Client: Which surface of the target, the bacterial outer membrane protein P6, does this nanobody cover?
Target: MSERYGPTLAVQPSRPSAYILYFETGGNVLTAESTVALKALRTEIAERPASEVLVIGHTDRVGSVDGNDKLSLKRAELIRGVLIESGVDAGKLETIGRGERDPLVPTADEVDEPRNRRVEINVR
Starting nanobody: QVQLQESGGGLVQAGGSLRLSCAASGSSSRIFEAGWYRQAPGKQREFVAISITELIFLAGSVKGRFTISRDNAKNTVYLQMNSLEPEDTAVYYCNVEVNNQQYWGQGTQVTVSA

Folding the sequences together gives this model.
């Protein structure tokens, strides 16, 4: 029983879920362990309708700020495409590229950091 | 019904290269997910490489040595295998998802000799 959000019995607000997918350097290659997170995300999408999905792309600090802005948005857009093919209504998806400006692990400039090469997916 | 035809396997010496191909044919030709899996004798099938749209996943054991690619015009998925090691010896299977259904190839043998 949850009293915080006072859900209706028929249509309760979904609890937010967060997923992180990690990328190899410079491109569209996900790490092997990200297959688990992507499968879990696709399973959640199949099991319940999402009211809103936010996809946020990030990079490490290797390369230019402008290049990383473009790369982060491209990563988010690639995940958006997978989510649409998995059944998410395009009207419920938002994509944002943050480049290198929101690191999970702060680093100096030009430091390769796998934990920052990521896409965060928030499902509501 | 989608049918898959794998080719390109064989015997190669360690350090060598092979390129596997998987051609899909049938009533629907758009491939959403494509991948390569392998199974060595006495082991469970394991993923090698997966492509979903332009996203790529590689098993850690093949990262830096194997590359997956597609030619959507030919409905063909490729696995380029470089710097092969005896531990890569296995039957390699193509798997694709078309119209929300999974299809498997019959497998092609790759044998890497020392």

Consultant: It covers parts of two helices and a neighbouring loop, mainly with CDR2, helped by CDR1, CDR3 and the framework. Numbering is sequential along each chain, with no antibody scheme. Every structure and outcome here is a computed prediction, untested by experiment.

Client: The binder's R30, in CDR1, forms a salt bridge with target E85. Does R30Y improve or worsen binding?

Consultant: It worsens predicted binding, and the variant has no reliable pose. Tyrosine cannot supply the positive charge that pairs with E85, which may explain the loss.

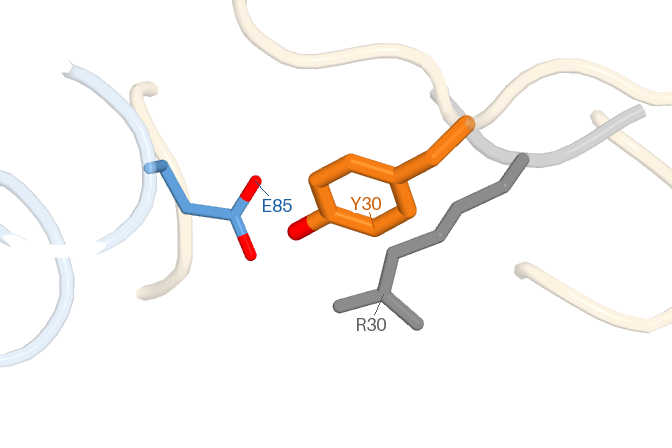
R30Y beside target E85, with the old side chain gray, the new one orange and target residues blue. In every panel, a dashed line is a polar contact in that particular model; the text counts only contacts that most of the models share.

Client: In CDR2, L55 nestles against target F23, L30, L78, I79 and V82, while L58 grazes target V29, L30 and A32. Is L55K with L58A an improvement or a regression?

Consultant: A large predicted regression, with no dependable pose. Burying a charged lysine among hydrophobic residues is probably costly, though L58A may contribute.

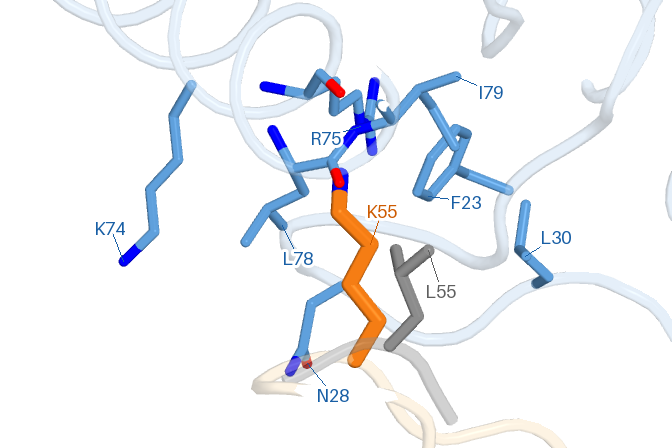
L55K laid onto the earlier design's pose, with target F23, L30, L78 and I79.

Client: The binder's F57 rests on target L30, S34, T35 and L38. Does F57V have improved binding?

Consultant: Yes, predicted binding improves greatly, making this the best design so far. V57 touches target L30, A32 and T35, and the binder's T53 now reaches target V82 and E85. The smaller side chain may let CDR2 settle more closely.

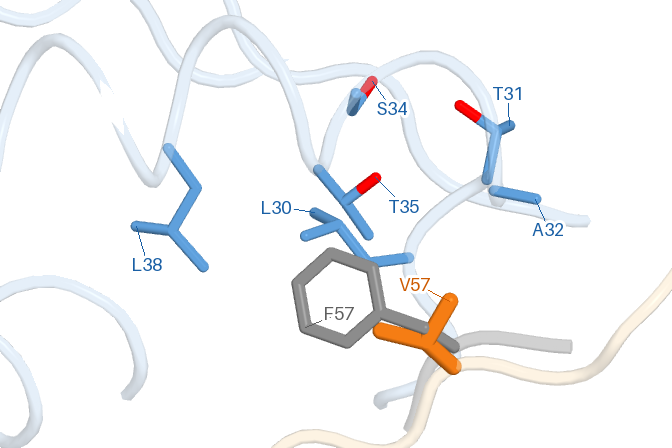
F57V with target L30, A32, S34, T35 and L38.

Client: The binder's L55 now contacts target F23, L78, I79 and V82. Is L55F likely to gain or lose affinity?

Consultant: It is predicted to lose a great deal, and its placement is uncertain. Phenylalanine is hydrophobic too, so the rigid ring's size or shape is the likely trouble.

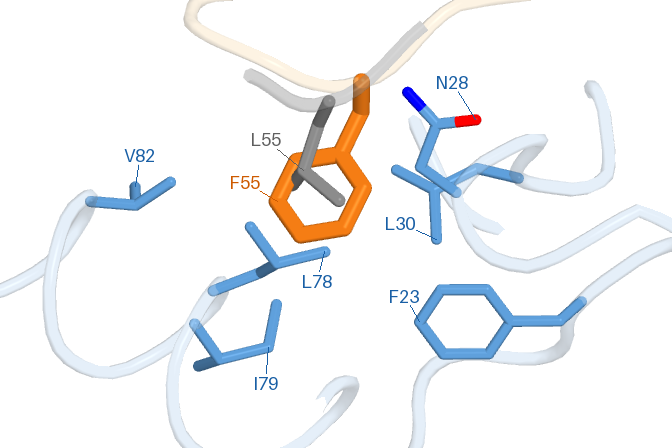
L55F with target F23, L30, L78, I79 and V82.

Client: E33, in CDR1, has a salt bridge to target R42. Does E33K make a stronger binder, a weaker one, or neither?

Consultant: A much weaker one, by prediction. K33 keeps no lasting contact with the target. The reversal removes the bridge and puts a positive charge near R42, where it is probably repelled.

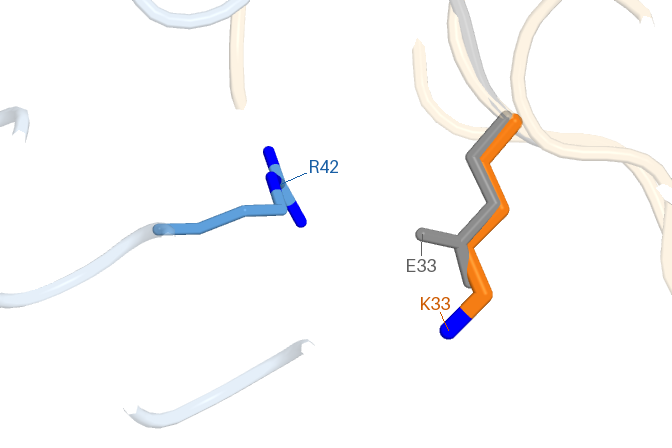
E33K near target R42.

Client: The binder's R30 now only brushes target E85. Its I56 leans on target V29 and makes backbone-to-backbone hydrogen bonds with target N28 and L30. In which direction do R30A and I56S together push binding?

Consultant: Sharply downward, in the prediction. S56 keeps the backbone bonds but loses V29, A30 has no steady contact, and the binder's T53 leaves target E85. Backbone pairing alone seems insufficient, although either change could be responsible.

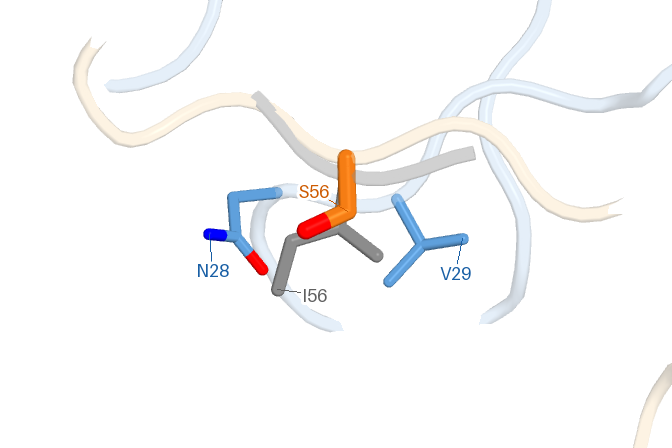
I56S with target N28 and V29.

Client: I50, in CDR2, has no consistent target contact. Does I50T improve or worsen binding?

Consultant: It improves predicted binding and joins F57V in the best design so far. T50 does not engage the target either. The binder's F32 gains target V82, while its E33 loses the bridge to R42 and its F47 leaves target A32. These contacts do not clearly explain the gain, which may be indirect.

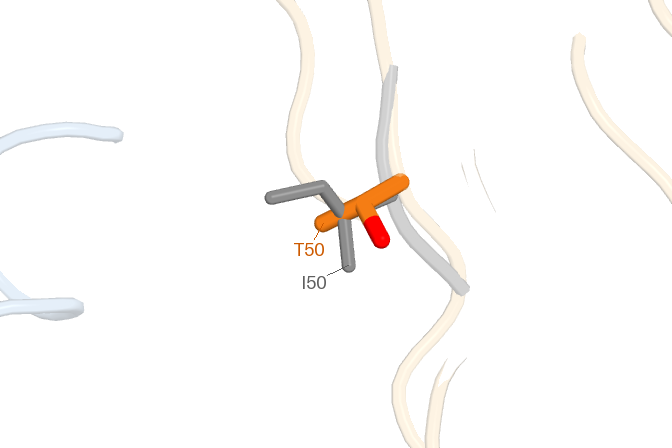
I50T, with no target residue close enough to draw.

Client: The binder's E33 is now without a steady partner. Is E33Q an improvement or a regression?

Consultant: Neither; it is predicted to perform on par, so E33 stays. Q33 has no steady partner either. The negative charge looks dispensable here, which suggests that lysine's positive charge was much of the earlier problem.

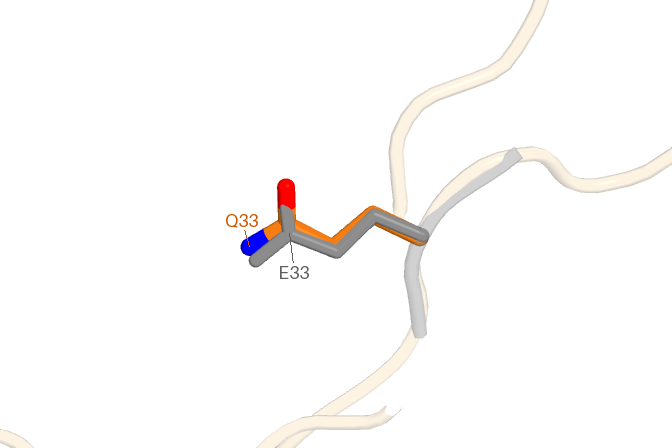
E33Q, with no target residue near enough to show.

Client: F32, in CDR1, lies against target R42, V82 and E85, and the binder's V57 against target L30, A32 and T35. Does F32Y with V57S have improved binding?

Consultant: No, predicted binding declines steeply. Y32 hydrogen-bonds to target R42, S86 and the V82 backbone, S57 bonds to the target's L30 backbone, and the binder's E33 regains R42. But S57 gives up A32 and T35, and the binder's I52, T53 and L55 lose target L38, V82 and L78, respectively. The new polar bonds apparently cannot repay the lost packing, though neither change can be singled out.

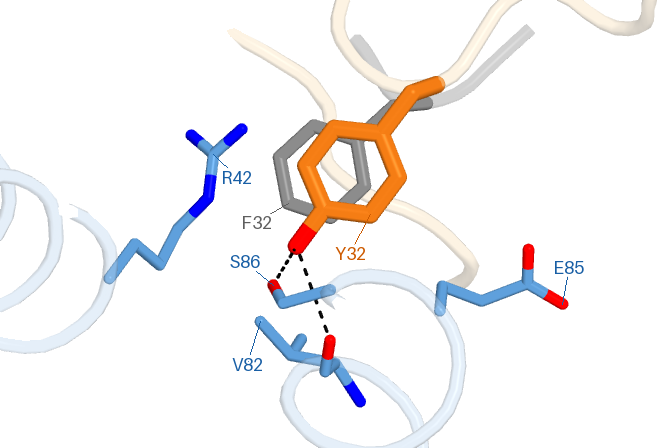
F32Y with target R42, V82, E85 and S86.

Client: The binder's L55 sits among target F23, L30, L78, I79 and V82. Is L55Y likely to gain or lose affinity?

Consultant: A heavy loss is expected, and no trustworthy pose emerges. As with phenylalanine, the ring probably fits poorly, and tyrosine adds a hydroxyl that is hard to bury.

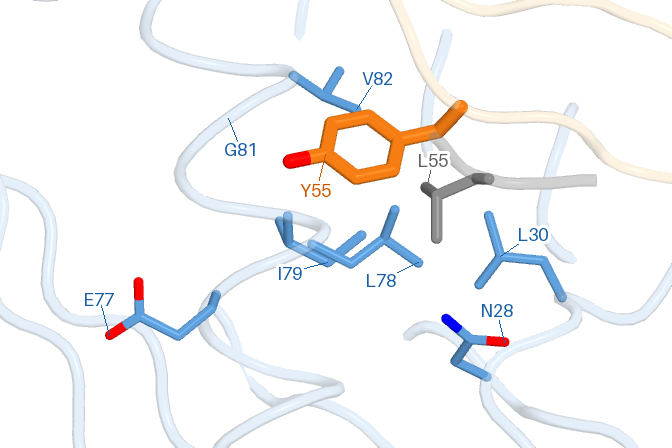
L55Y with target L30, L78, I79 and V82.

Client: The binder's E54 lies on target L78 and has a backbone hydrogen bond with target N28, while its V57 contacts target L30, A32 and T35. Is E54R with V57T stronger, weaker or unchanged?

Consultant: Far weaker, as modelled, with no settled pose. One change reverses a charge and the other puts a hydroxyl into a largely nonpolar contact; either might disturb CDR2.

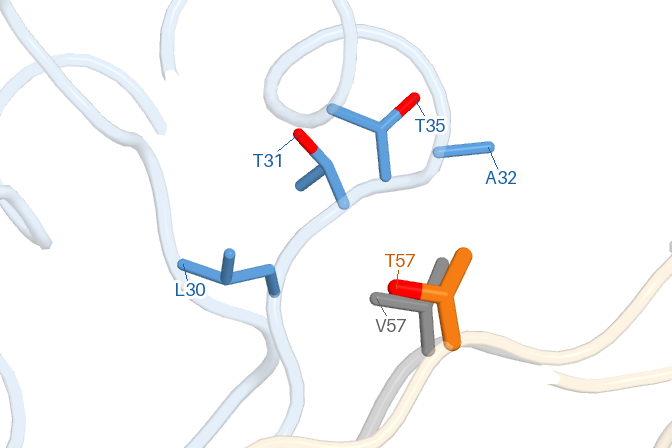
V57T with target L30, T31, A32 and T35.

Client: The binder's I56 pairs its backbone with target N28 and L30 and touches V29, while its L58 just skims target A32. Which way do I56L and L58Y push binding?

Consultant: Upward, by prediction, and both enter the best design so far. L56 keeps the backbone bonds and packs against N28 as well as V29, while Y58 also settles on V29. Fuller coverage of this target loop probably helps, but the credit cannot be divided.

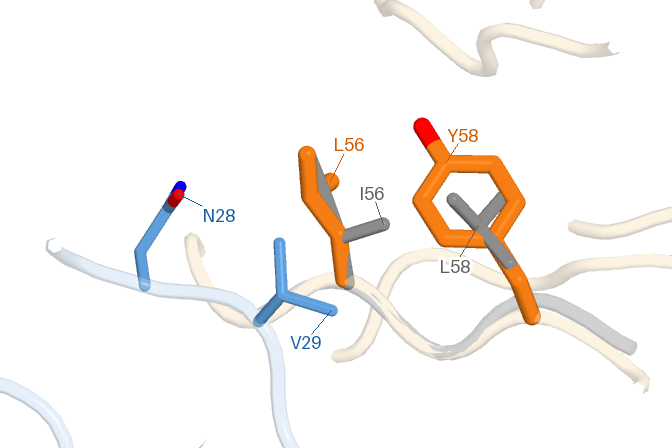
I56L and L58Y with target N28 and V29.

Client: The binder's F32 touches target R42, V82 and E85, and its L55 touches target F23, L78, I79 and V82. Does F32M with L55T improve or worsen binding?

Consultant: It worsens predicted binding greatly. M32 keeps the same partners, but T55 touches only target L30, and the binder's E54 loses target L78. Contacts gained from the binder's E33 to target R42 and K63 to target E24 do not compensate. Short, polar threonine probably leaves the hydrophobic pocket underfilled, though F32M is not tested alone.

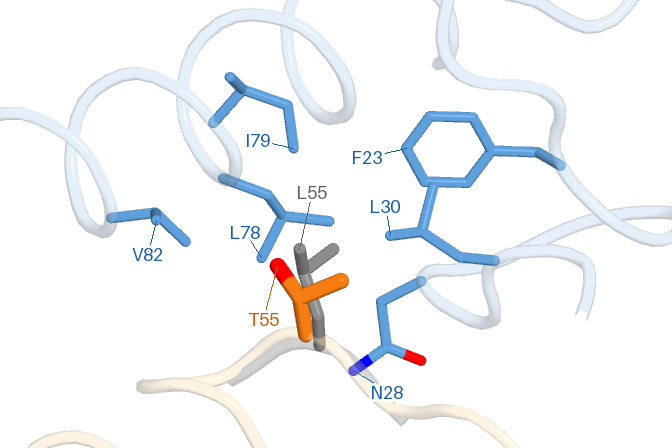
L55T with target F23, L30, L78, I79 and V82.

Client: I52, in CDR2, rests on target L38 and V82, and E97, in CDR3, forms a salt bridge with target R42. Is I52Q with E97N an improvement or a regression?

Consultant: A major predicted regression. Q52 trades its packing for a hydrogen bond to R42, and N97 loses steady contact. The binder's E33 picks up R42 and its L55 gains target L30, but its T53 loses V82, and its E54 and L55 lose target L78. Lost packing and lost charge may both matter.

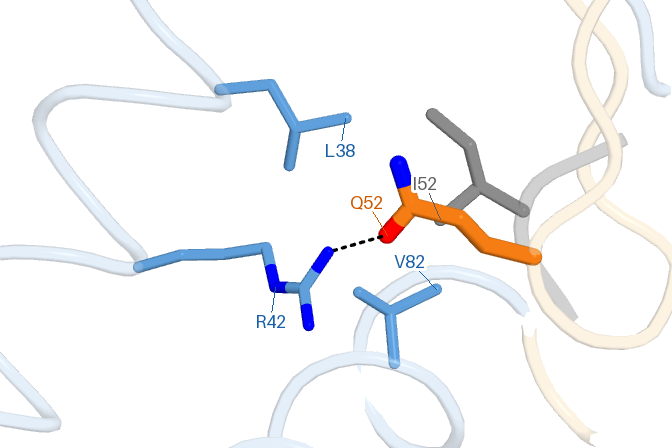
I52Q with target L38, R42 and V82.

Client: With the binder's L55 still against target F23, L78, I79 and V82, does L55M have improved binding?

Consultant: No, predicted binding is on a par, and leucine stays. M55 touches target F23, L30, L78 and I79, while the binder's L56 stops packing on target N28. Flexible, nonpolar and close to leucine in size, methionine can probably adapt to the pocket.

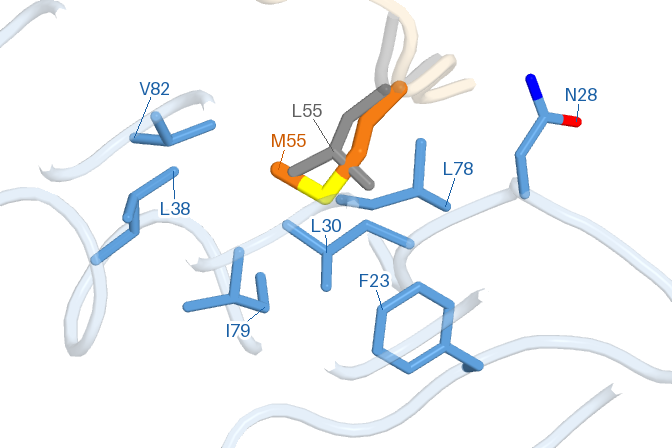
L55M with target F23, L30, L78, I79 and V82.

Client: The binder's I52 contacts target L38 and V82, and its E97 pairs with target R42. Is I52L with E97L likely to gain or lose affinity?

Consultant: It is expected to lose affinity. L52 keeps only V82, and L97 hardly reaches R42. Again the binder's E33 takes up R42 and its L55 gains target L30, while its F32, T53 and E54 lose target R42, V82 and L78, respectively. The altered branching, the missing charge or both could be the cause.

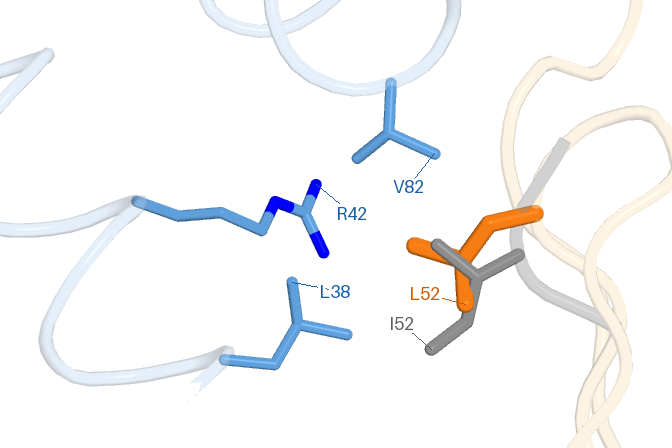
I52L with target L38, R42 and V82.

Client: The binder's V57 meets target L30, A32 and T35. Is V57I stronger, weaker or unchanged?

Consultant: Weaker, in the prediction. I57 keeps L30 and T35 but loses A32. Given that valine also beats phenylalanine, this spot seems to have little spare room.

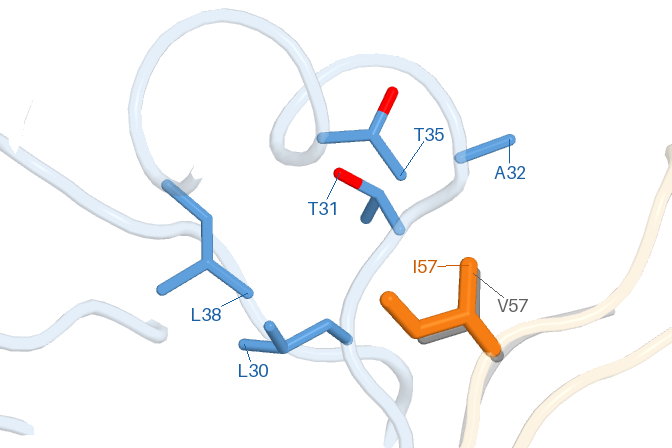
V57I with target L30, A32, T35 and L38.

Client: Which design is best overall?

Consultant: The one carrying I50T, I56L, F57V and L58Y. It is predicted to bind far better than the start, with a confidently modelled interface.
Final nanobody: QVQLQESGGGLVQAGGSLRLSCAASGSSSRIFEAGWYRQAPGKQREFVATSITELLVYAGSVKGRFTISRDNAKNTVYLQMNSLEPEDTAVYYCNVEVNNQQYWGQGTQVTVSA

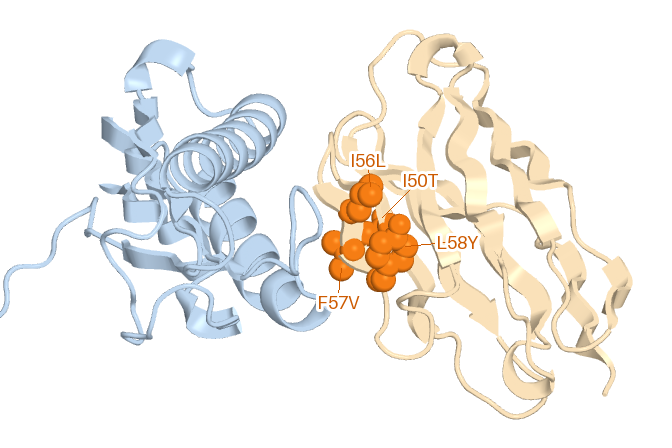
The final complex, with the target pale blue, the binder pale orange and the side chains that differ from the start as orange spheres.

Client: What does this target want from a binder?

Consultant: The predictions favor closely fitted hydrophobic side chains on CDR2. Binder position 55 needs leucine or methionine for the pocket around target F23, L78 and I79, and position 57 does best with valine against target L30, A32 and T35. Leucine at 56 and tyrosine at 58, as a pair, cover target V29 while the backbone at 56 bonds to target N28 and L30. Threonine is preferred to isoleucine at 50, away from direct contact.

Around that core, the favored design keeps F32 and I52 against target V82, E54 on target L78, and salt bridges from E97 to target R42 and K63 to target E24, although none of these is tested alone. The predictions argue against rings or lysine at 55, more bulk at 57, tyrosine at 30, a positive charge at 33, and trading nonpolar packing for extra hydrogen bonds.